A minibinder against an OmpW/AlkL family protein

The target is an OmpW/AlkL family protein from Pluralibacter gergoviae, and the binder is a 65-residue miniprotein. All structures and binding effects described here are model predictions, which experiments might not bear out.

Target sequence: MQINIKRVTSLLLISMTAVLINKPAVGAENFSDNNRWWVRAGPAFIAFDEGVRMSVTGHHVPGAGLKVKNNLALLSEFGYRLTPAWSLGLTVGVPPTTSLHSRGSIAQAGRVGKVTYAPAALTLQYQFNQLGDFHPYLGAGPAFMRVFNTHDDAVKSLHVKNAWGAVMQAGAEYQLTERFGVFLDVKKLILRTDASGYMNGARTHARVRLDPLVVQTGIALHF

Starting design: NGMSKKEKILVAHLRFNAKFLRVAVDYYEEDDDDDDPDDKQIVKNTKAAADFYDDLADAIEDAAN

In silico complex, binder last:
Amino acid sequence: MQINIKRVTSLLLISMTAVLINKPAVGAENFSDNNRWWVRAGPAFIAFDEGVRMSVTGHHVPGAGLKVKNNLALLSEFGYRLTPAWSLGLTVGVPPTTSLHSRGSIAQAGRVGKVTYAPAALTLQYQFNQLGDFHPYLGAGPAFMRVFNTHDDAVKSLHVKNAWGAVMQAGAEYQLTERFGVFLDVKKLILRTDASGYMNGARTHARVRLDPLVVQTGIALHF
Amino acid sequence: NGMSKKEKILVAHLRFNAKFLRVAVDYYEEDDDDDDPDDKQIVKNTKAAADFYDDLADAIEDAAN
């Protein structure tokens, strides 16, 4: 499947529709010194917007492509309310493993390898609290990807560098009780990395664009 | 039925989670270029989690009726 924009858009539309169906009650922000810590946790779908510029023995390989297998992951965001509207949040998750597949002019190579990685994102978030129990929010900050392990296939001695970049975040939390709610969260990351190794004995380097879109839904707790 | 507004929202969210996981698993399976046992376990667990969300939503609806 070339691109799953329609399917990713469908996930986003379904998510936004569920959040927007309910008219919130009008109310003042109710933010006490209690319940400043919070956690959001739930399943996530990670869709990569991958691109590659590849060289072999220092020479550009025209038309080389790379597919990074989309992931299912379990993510958590731990946060602290600095003010009634502003929070810091740290997103981490169980390290998923993804497969790298050759495409384009190098498609005959098949699976390049596997990479086990952990994403992390630190965001400053503004939450709109003027819509009753409905709390939309926007956030932004740095992002980081740590590579834990690789598995060689077509590329031997596969090495993928850790990466840092940026994240934009948009979501909404619906408060069901004083401490419990549900949420939908979308993050778009700008992440680039380098991969290297040997393909058919030749030294290979690639600059890889990852730029994942992360859609997550689940449960929020404030304590 | 006898559900409160917040219970209706919770049920809707649980139904949404089930659908989200099923659509996401379909995308995940489409990307499967090999027969990886780890991928099969992820698919199985994700489908079970989707079913759990629907079961929990059913239980909430049943308790209100």
């Amino acid at each position: 499947m070339q691109i799953n924009i329609k399917r990713v858009t469908s996930l986003l539309l379904i998510s936004m529709t569920a959040v927007l169906i309910n008219k919130p009650a009008v109310g003042a922000e109710n933010f006490s010194d209690n319940n400043r810590w919070w956690v959001r946790a739930g399943p996530a779908f990670i869709a990569f917007d991958e691109g590659v510029r590849m060289s072999v023995t220092g020479h550009h390989v025209p038309g080389a492509g790379l597919k990074v297998k989309n992931n299912l992951a379990l993510l958590s965001e731990f946060g602290y309310r600095l003010t009634p509207a502003w929070s810091l949040g740290l997103t981490v998750g169980v390290p998923p493993t993804t497969s790298l597949h050759s495409r384009g002019s190098i498609a005959q190579a098949g699976r390049v390898g596997k990479v086990t990685y952990a994403p992390a994102a630190l965001t400053l978030q503004y939450q709109f609290n003027q819509l009753g129990d409905f709390h939309p929010y926007l956030g932004a900050g740095p992002a980081f990807m740590r590579v834990f392990n690789t598995h060689d296939d077509a590329v031997k001695s596969l090495h993928v560098k850790n990466a840092w970049g940026a994240v934009m975040q948009a979501g909404a939390e619906y408060q069901l009780t004083e401490r419990f709610g549900v949420f939908l969260d979308v993050k778009k990351l700008i992440l680039r990395t380098d991969a290297s190794g040997y393909m058919n004995g030749a030294r290979t380097h690639a600059r890889v664009r990852l730029d994942p879109l992360v859609v997550q839904t689940g449960i929020a707790l404030h304590f | 039925n006898g559900m409160s507004k917040k219970e209706k929202i919770l049920v809707a969210h649980l139904r949404f989670n089930a659908k989200f996981l099923r659509v996401a698993v379909d995308y995940y399976e489409e990307d499967d270029d090999d027969d990886d046992p780890d991928d099969k376990q992820i698919v199985k667990n994700t489908k079970a989690a989707a079913d759990f969300y629907d079961d929990l939503a059913d239980a909430i609806e049943d308790a209100a009726n």

The starting design has two helices joined by an acidic loop, and the first helix makes most of the contacts. At one end, binder K6 forms a salt bridge with target D133, while I9 and L10 rest against target L176. In the middle, binder F16, F20 and L21 cover a largely nonpolar strand surface that includes target P43, A44, V215 and T217. Farther along, binder Y27 and Y28 reach target F45, K69 and L72, and the acidic residues that follow pair with target lysines and arginines. This sequence is the first working design.

Mutant 1. Y27G and Y28M replace two tyrosines in the first helix. Y27 lies against target R7 and F45, while Y28 touches target K69 and L72 and makes a backbone hydrogen bond to K69. Against the target, this form is predicted to perform worse than the working design. No reliable placement emerges. Losing both rings probably removes too much contact surface, and glycine may also loosen the helix.

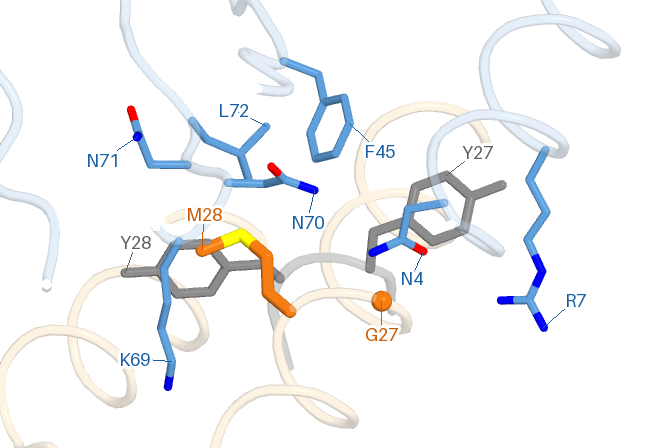
Y27G and Y28M near target R7, F45, K69 and L72, with old side chains in gray, new ones in orange and target residues in blue. Throughout, dashed lines are the polar contacts of just the one model drawn; some don't hold up in repeat predictions, and the text doesn't count them.

Mutant 2. F20L and L21M alter the middle of the first helix, where F20 covers target A44, V215 and T217, and L21 meets target P43. With these replacements, the binder likely ranks below the working design, and its position becomes uncertain. Both new residues are hydrophobic, which suggests that this patch requires a particular shape as well as nonpolar character.

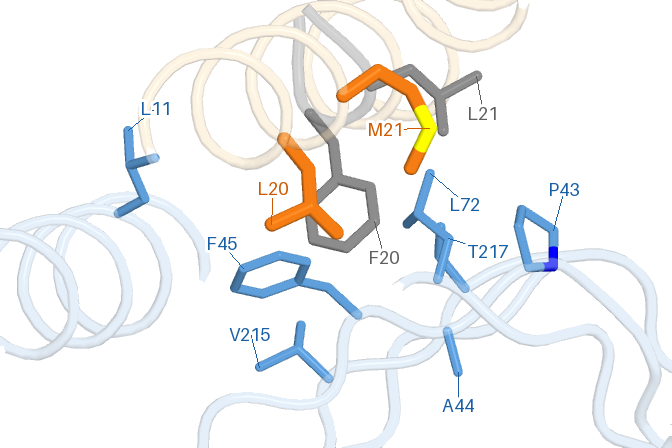
F20L and L21M near target P43, A44, V215 and T217.

Mutant 3. A24L enlarges a first-helix residue that touches target F45, and D33S removes a loop charge paired with target R103. Given these changes, the model would expect diminished binding. It cannot settle on a bound arrangement. Leucine may crowd F45, or the lost salt bridge may matter; the pair does not separate these explanations.

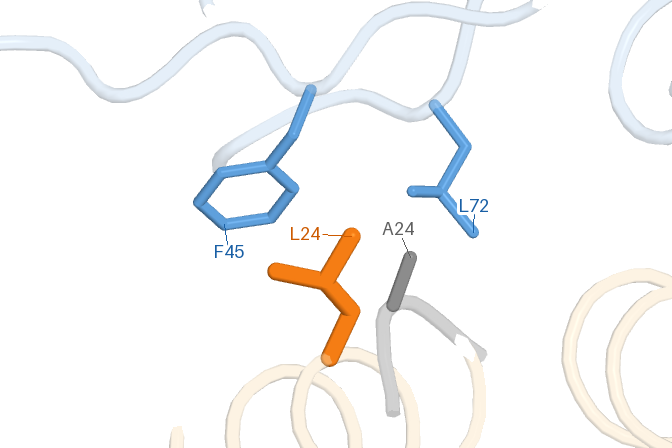
A24L beside target F45 and L72.

Mutant 4. A24G and Y27I change the alanine against target F45 and the tyrosine against target R7 and F45. This form is predicted to perform better than the working design. G24 only grazes target F45 and L72, while I27 keeps the F45 contact. The binder moves: its F20 gains target P43 and its D32 pairs with target K69, although Y28 leaves target L72 and D31 loses a backbone hydrogen bond to K69. Less bulk around F45 may let the helix seat more favorably. Both replacements enter the working design.

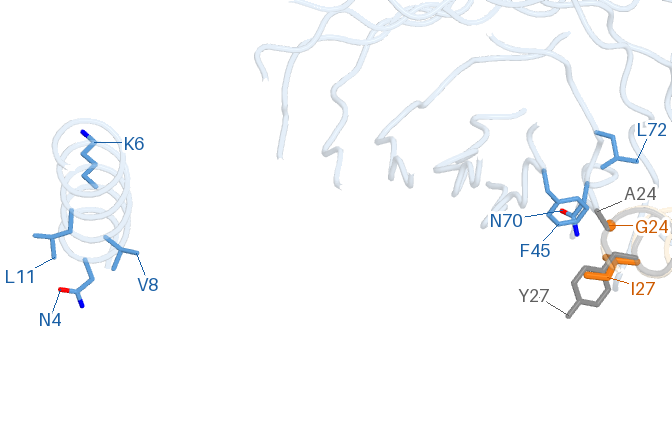
A24G and Y27I near target L11, F45 and L72.

Mutant 5. I9K and H13N lie early in the first helix. I9 rests on target Y174 and L176, while H13 touches target V182 and G218 and hydrogen-bonds to the G218 backbone. With these replacements, the binder likely ranks far below the working design. The model finds no convincing way to dock it. Lysine brings charge to a hydrophobic contact, and asparagine has less reach and surface than histidine, so either could be responsible.

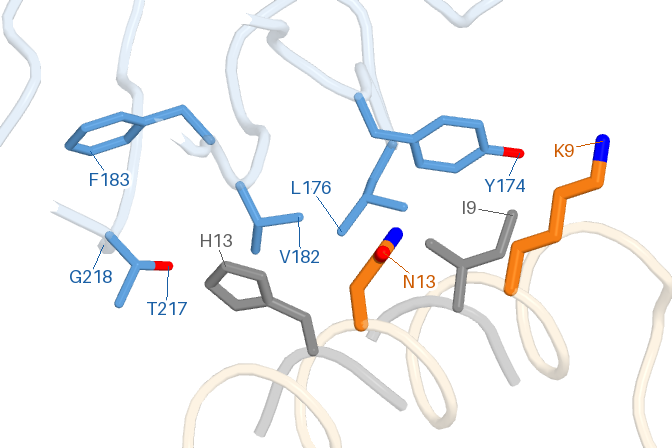
I9K and H13N near target Y174, L176, V182 and G218.

Mutant 6. D36N neutralizes a loop aspartate that forms a salt bridge with target K114. Given this replacement, the model would expect greatly diminished binding. N36 finds no lasting partner, the binder repositions, and its D32 no longer lies against target K69. Because asparagine is almost the same size as aspartate, the negative charge is probably what helps hold the loop to this basic region.

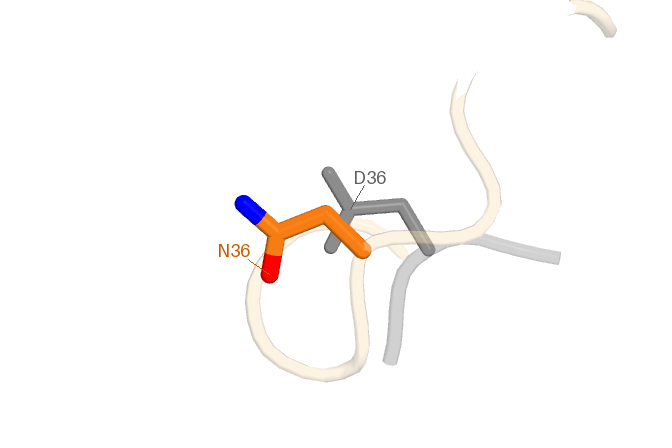
D36N, with the old binder superimposed on the new pose and no target residue near enough to draw.

Mutant 7. K5F, in the first helix, and Y53L, in the second, replace residues that only brush target Y174 and P43, respectively. Against the target, this form is predicted to perform worse than the working design. F5 remains marginal and L53 makes no consistent contact. As the binder shifts, D31 loses its hydrogen bond to target N70, and D32 no longer rests on target K69. The contacts at the replaced positions do little to explain the result.

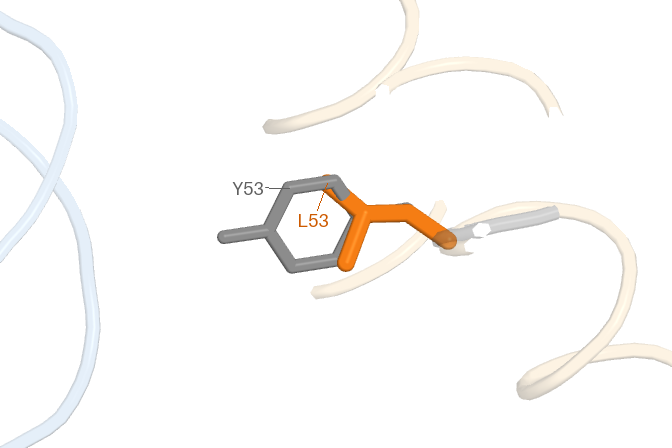
Y53L, with the old binder overlaid on the new pose and no target residue within drawing range.

Mutant 8. K6R and I9V are conservative replacements in the first helix. Binder K6 pairs with target D133, touches target L176 and hydrogen-bonds to its backbone; I9 contacts target Y174 and L176. With these changes, the binder likely ranks below the working design. R6 and V9 keep all these partners, but the binder moves, regaining the contact of Y28 with target L72 and losing the D32 salt bridge to target K69. Small differences in size may thus disturb the far end of the helix.

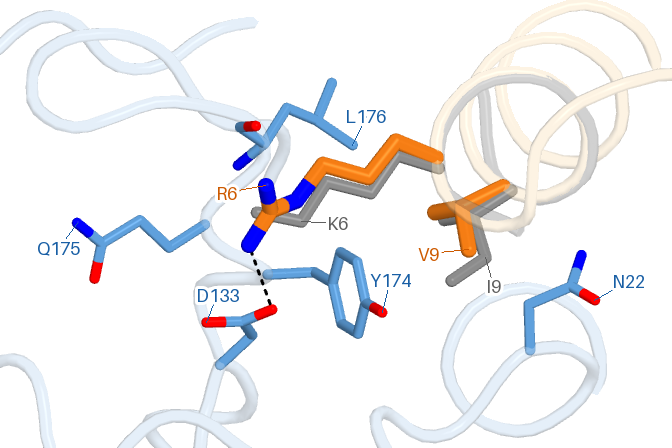
K6R and I9V near target D133, Y174 and L176, with the old binder superimposed on the new pose.

Mutant 9. Y28F removes the hydroxyl from a residue that touches target K69 and N71 and makes a backbone hydrogen bond to K69. D38N neutralizes a second-helix residue with no regular target partner. Given this pair, the model would expect diminished binding. F28 lies against target K69 and L72 without the hydrogen bond, and N38 remains unengaged. Binder F16 and F20 gain contacts, but D31 loses its bond to target N70 and D32 slips off target K69. Weaker attachment to that target loop may outweigh the gains.

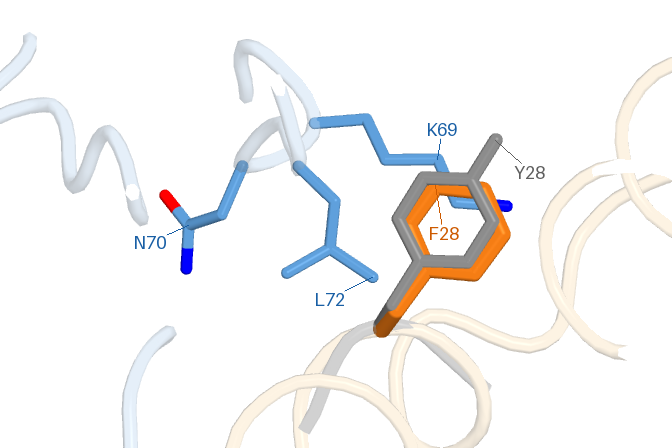
Y28F near target K69, N70 and L72, with the old binder overlaid on the new pose.

Mutant 10. F16Y adds a hydroxyl to a first-helix ring that rests on target L184 and T217. This form is predicted to perform far worse than the working design, and no dependable complex is obtained. The hydroxyl may be costly to accommodate against this largely nonpolar surface.

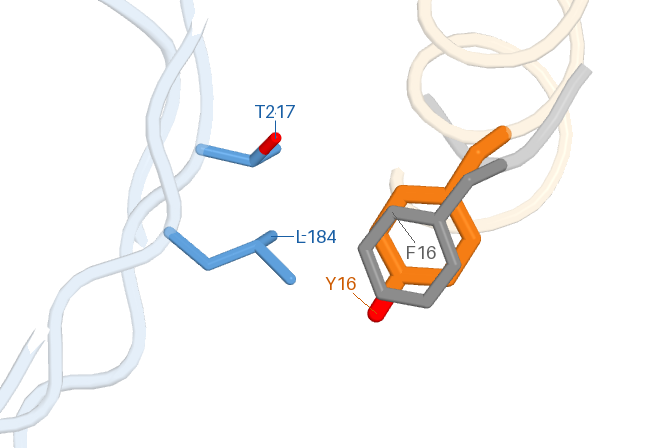
F16Y beside target L184 and T217.

Mutant 11. Y28I and D31E change the end of the first helix. Y28 contacts target K69 and N71, with a backbone hydrogen bond to K69, and D31 hydrogen-bonds to target N70. With these replacements, the binder likely ranks above the working design. In an adjusted pose, I28 fits against target N71 and L72. E31 forms a salt bridge with target K67, a backbone hydrogen bond to K69, and hydrogen bonds to the backbone and side chain of N70. Glutamate's reach and isoleucine's compact shape plausibly suit this corner, though neither can be credited alone. Both are carried forward.

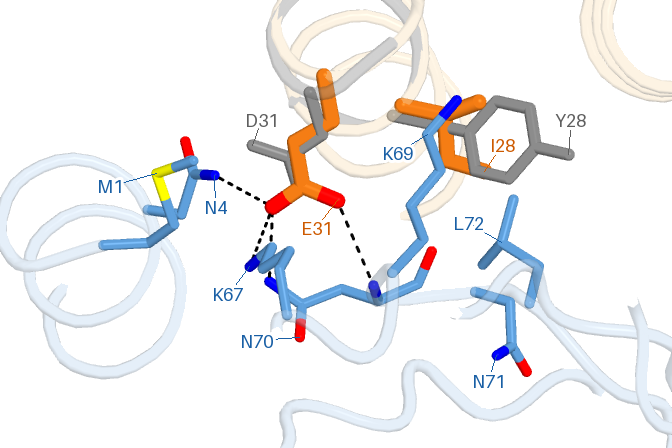
Y28I and D31E near target K67, K69, N70, N71 and L72, with the old binder superimposed on the new pose.

Mutant 12. F16Y returns, now with E31Q. In the working design, F16 touches target S15, L184 and T217, and E31 engages target K67, K69 and N70. Given these replacements, the model would expect diminished binding. This time Y16 keeps its neighbors, adds target I14 and hydrogen-bonds to S15. Q31 stays against target K69 and N70 but loses the K67 salt bridge and some hydrogen bonds. The lost charge is a plausible cause, and tyrosine, unfavorable alone in mutant 10, may contribute despite finding a polar partner.

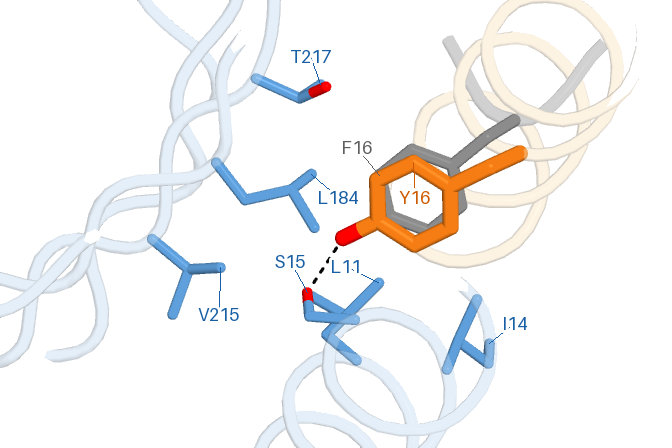
F16Y near target I14, S15, L184 and T217.

Mutant 13. N17I makes a first-helix residue hydrophobic where it only skims target P43, T217 and G218. Against the target, this form is predicted to perform on a par with the working design. I17 is just as lightly engaged. Binder H13 trades its hydrogen bond to the backbone of target G218 for one to F183, and I9 gains contact with target L176. Isoleucine apparently buries too little surface to matter, and N17 is retained.

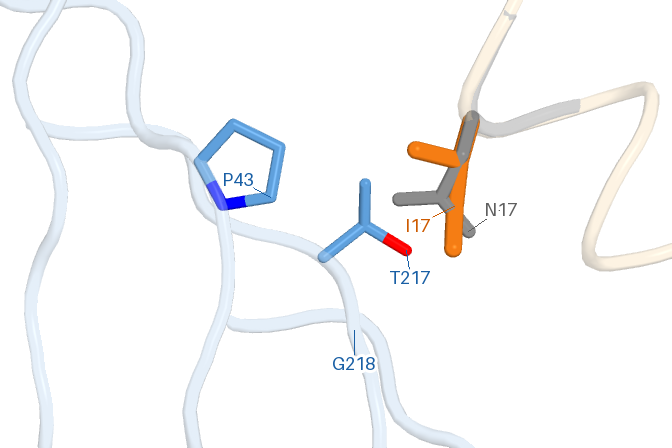
N17I near target P43, T217 and G218, with the old binder overlaid on the new pose.

Mutant 14. E30A removes a first-helix glutamate that pairs with target R7. With E30A, the binder likely ranks alongside the working design. Alanine makes no persistent contact, so the salt bridge appears dispensable, perhaps because it is exposed to water. The working design keeps E30.

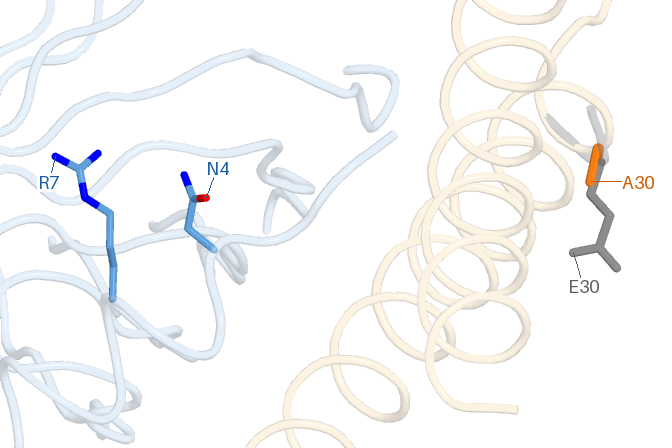
E30A near target N4 and R7.

Mutant 15. T46S removes a methyl group from a second-helix residue that lies against target L72. Given T46S, the model would expect improved binding. S46 makes only glancing contact with L72. The smaller side chain may relieve crowding, although the contacts alone do not account for the gain. This replacement is kept.

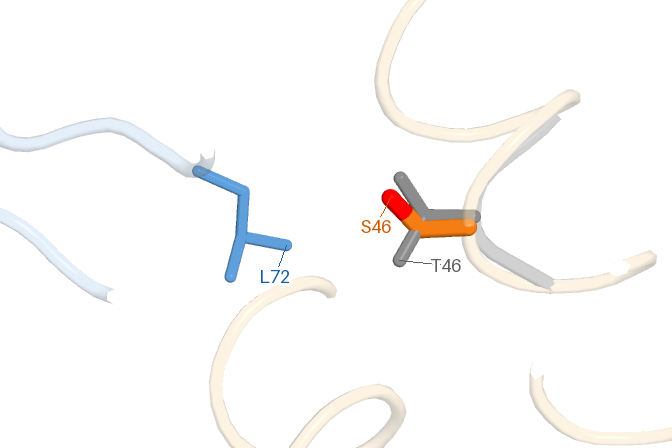
T46S beside target L72, with the old binder superimposed on the new pose.

Mutant 15 is the best design overall, carrying A24G, Y27I, Y28I, D31E and T46S. It is predicted to bind far better than the starting design, and its interface is modelled with confidence.

Final design: NGMSKKEKILVAHLRFNAKFLRVGVDIIEEEDDDDDPDDKQIVKNSKAAADFYDDLADAIEDAAN

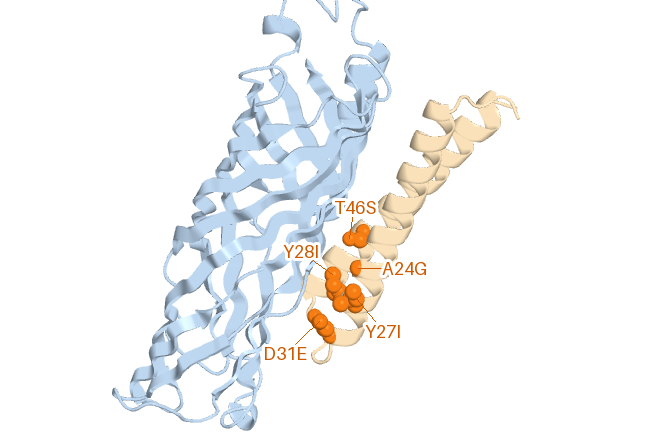
The final complex, with the target in pale blue, the binder in pale orange and the side chains that differ from the start as orange spheres.

Against this target, the predictions favor a helix with a closely fitted nonpolar face. Binder I9 and L10 meet target Y174 and L176, flanked by the K6 salt bridge to target D133 and by H13 against target V182 and G218. Phenylalanines at binder positions 16 and 20 cover target L184, T217, V215 and P43 to F45, with L21 alongside. Near target F45 and L72, modest bulk is preferred: glycine at binder position 24 together with isoleucine at 27, isoleucine at 28 together with glutamate at 31, and serine at 46. The final second helix also lays I42, F52 and Y53 against target I5 and L13.

The predictions also favor acidic side chains facing target K67, K69, R111 and K114, supplied by binder E31, D32, D34, D36, D38 and D39. The evidence is clearest for D36, whereas the charge at position 30 appears optional. The clearest changes to avoid are neutralizing D36 and placing tyrosine at position 16. Paired replacements further caution against charge at position 9, a shorter side chain at 13, reshaping 20 and 21, a large residue at 24 and loss of charge at 31.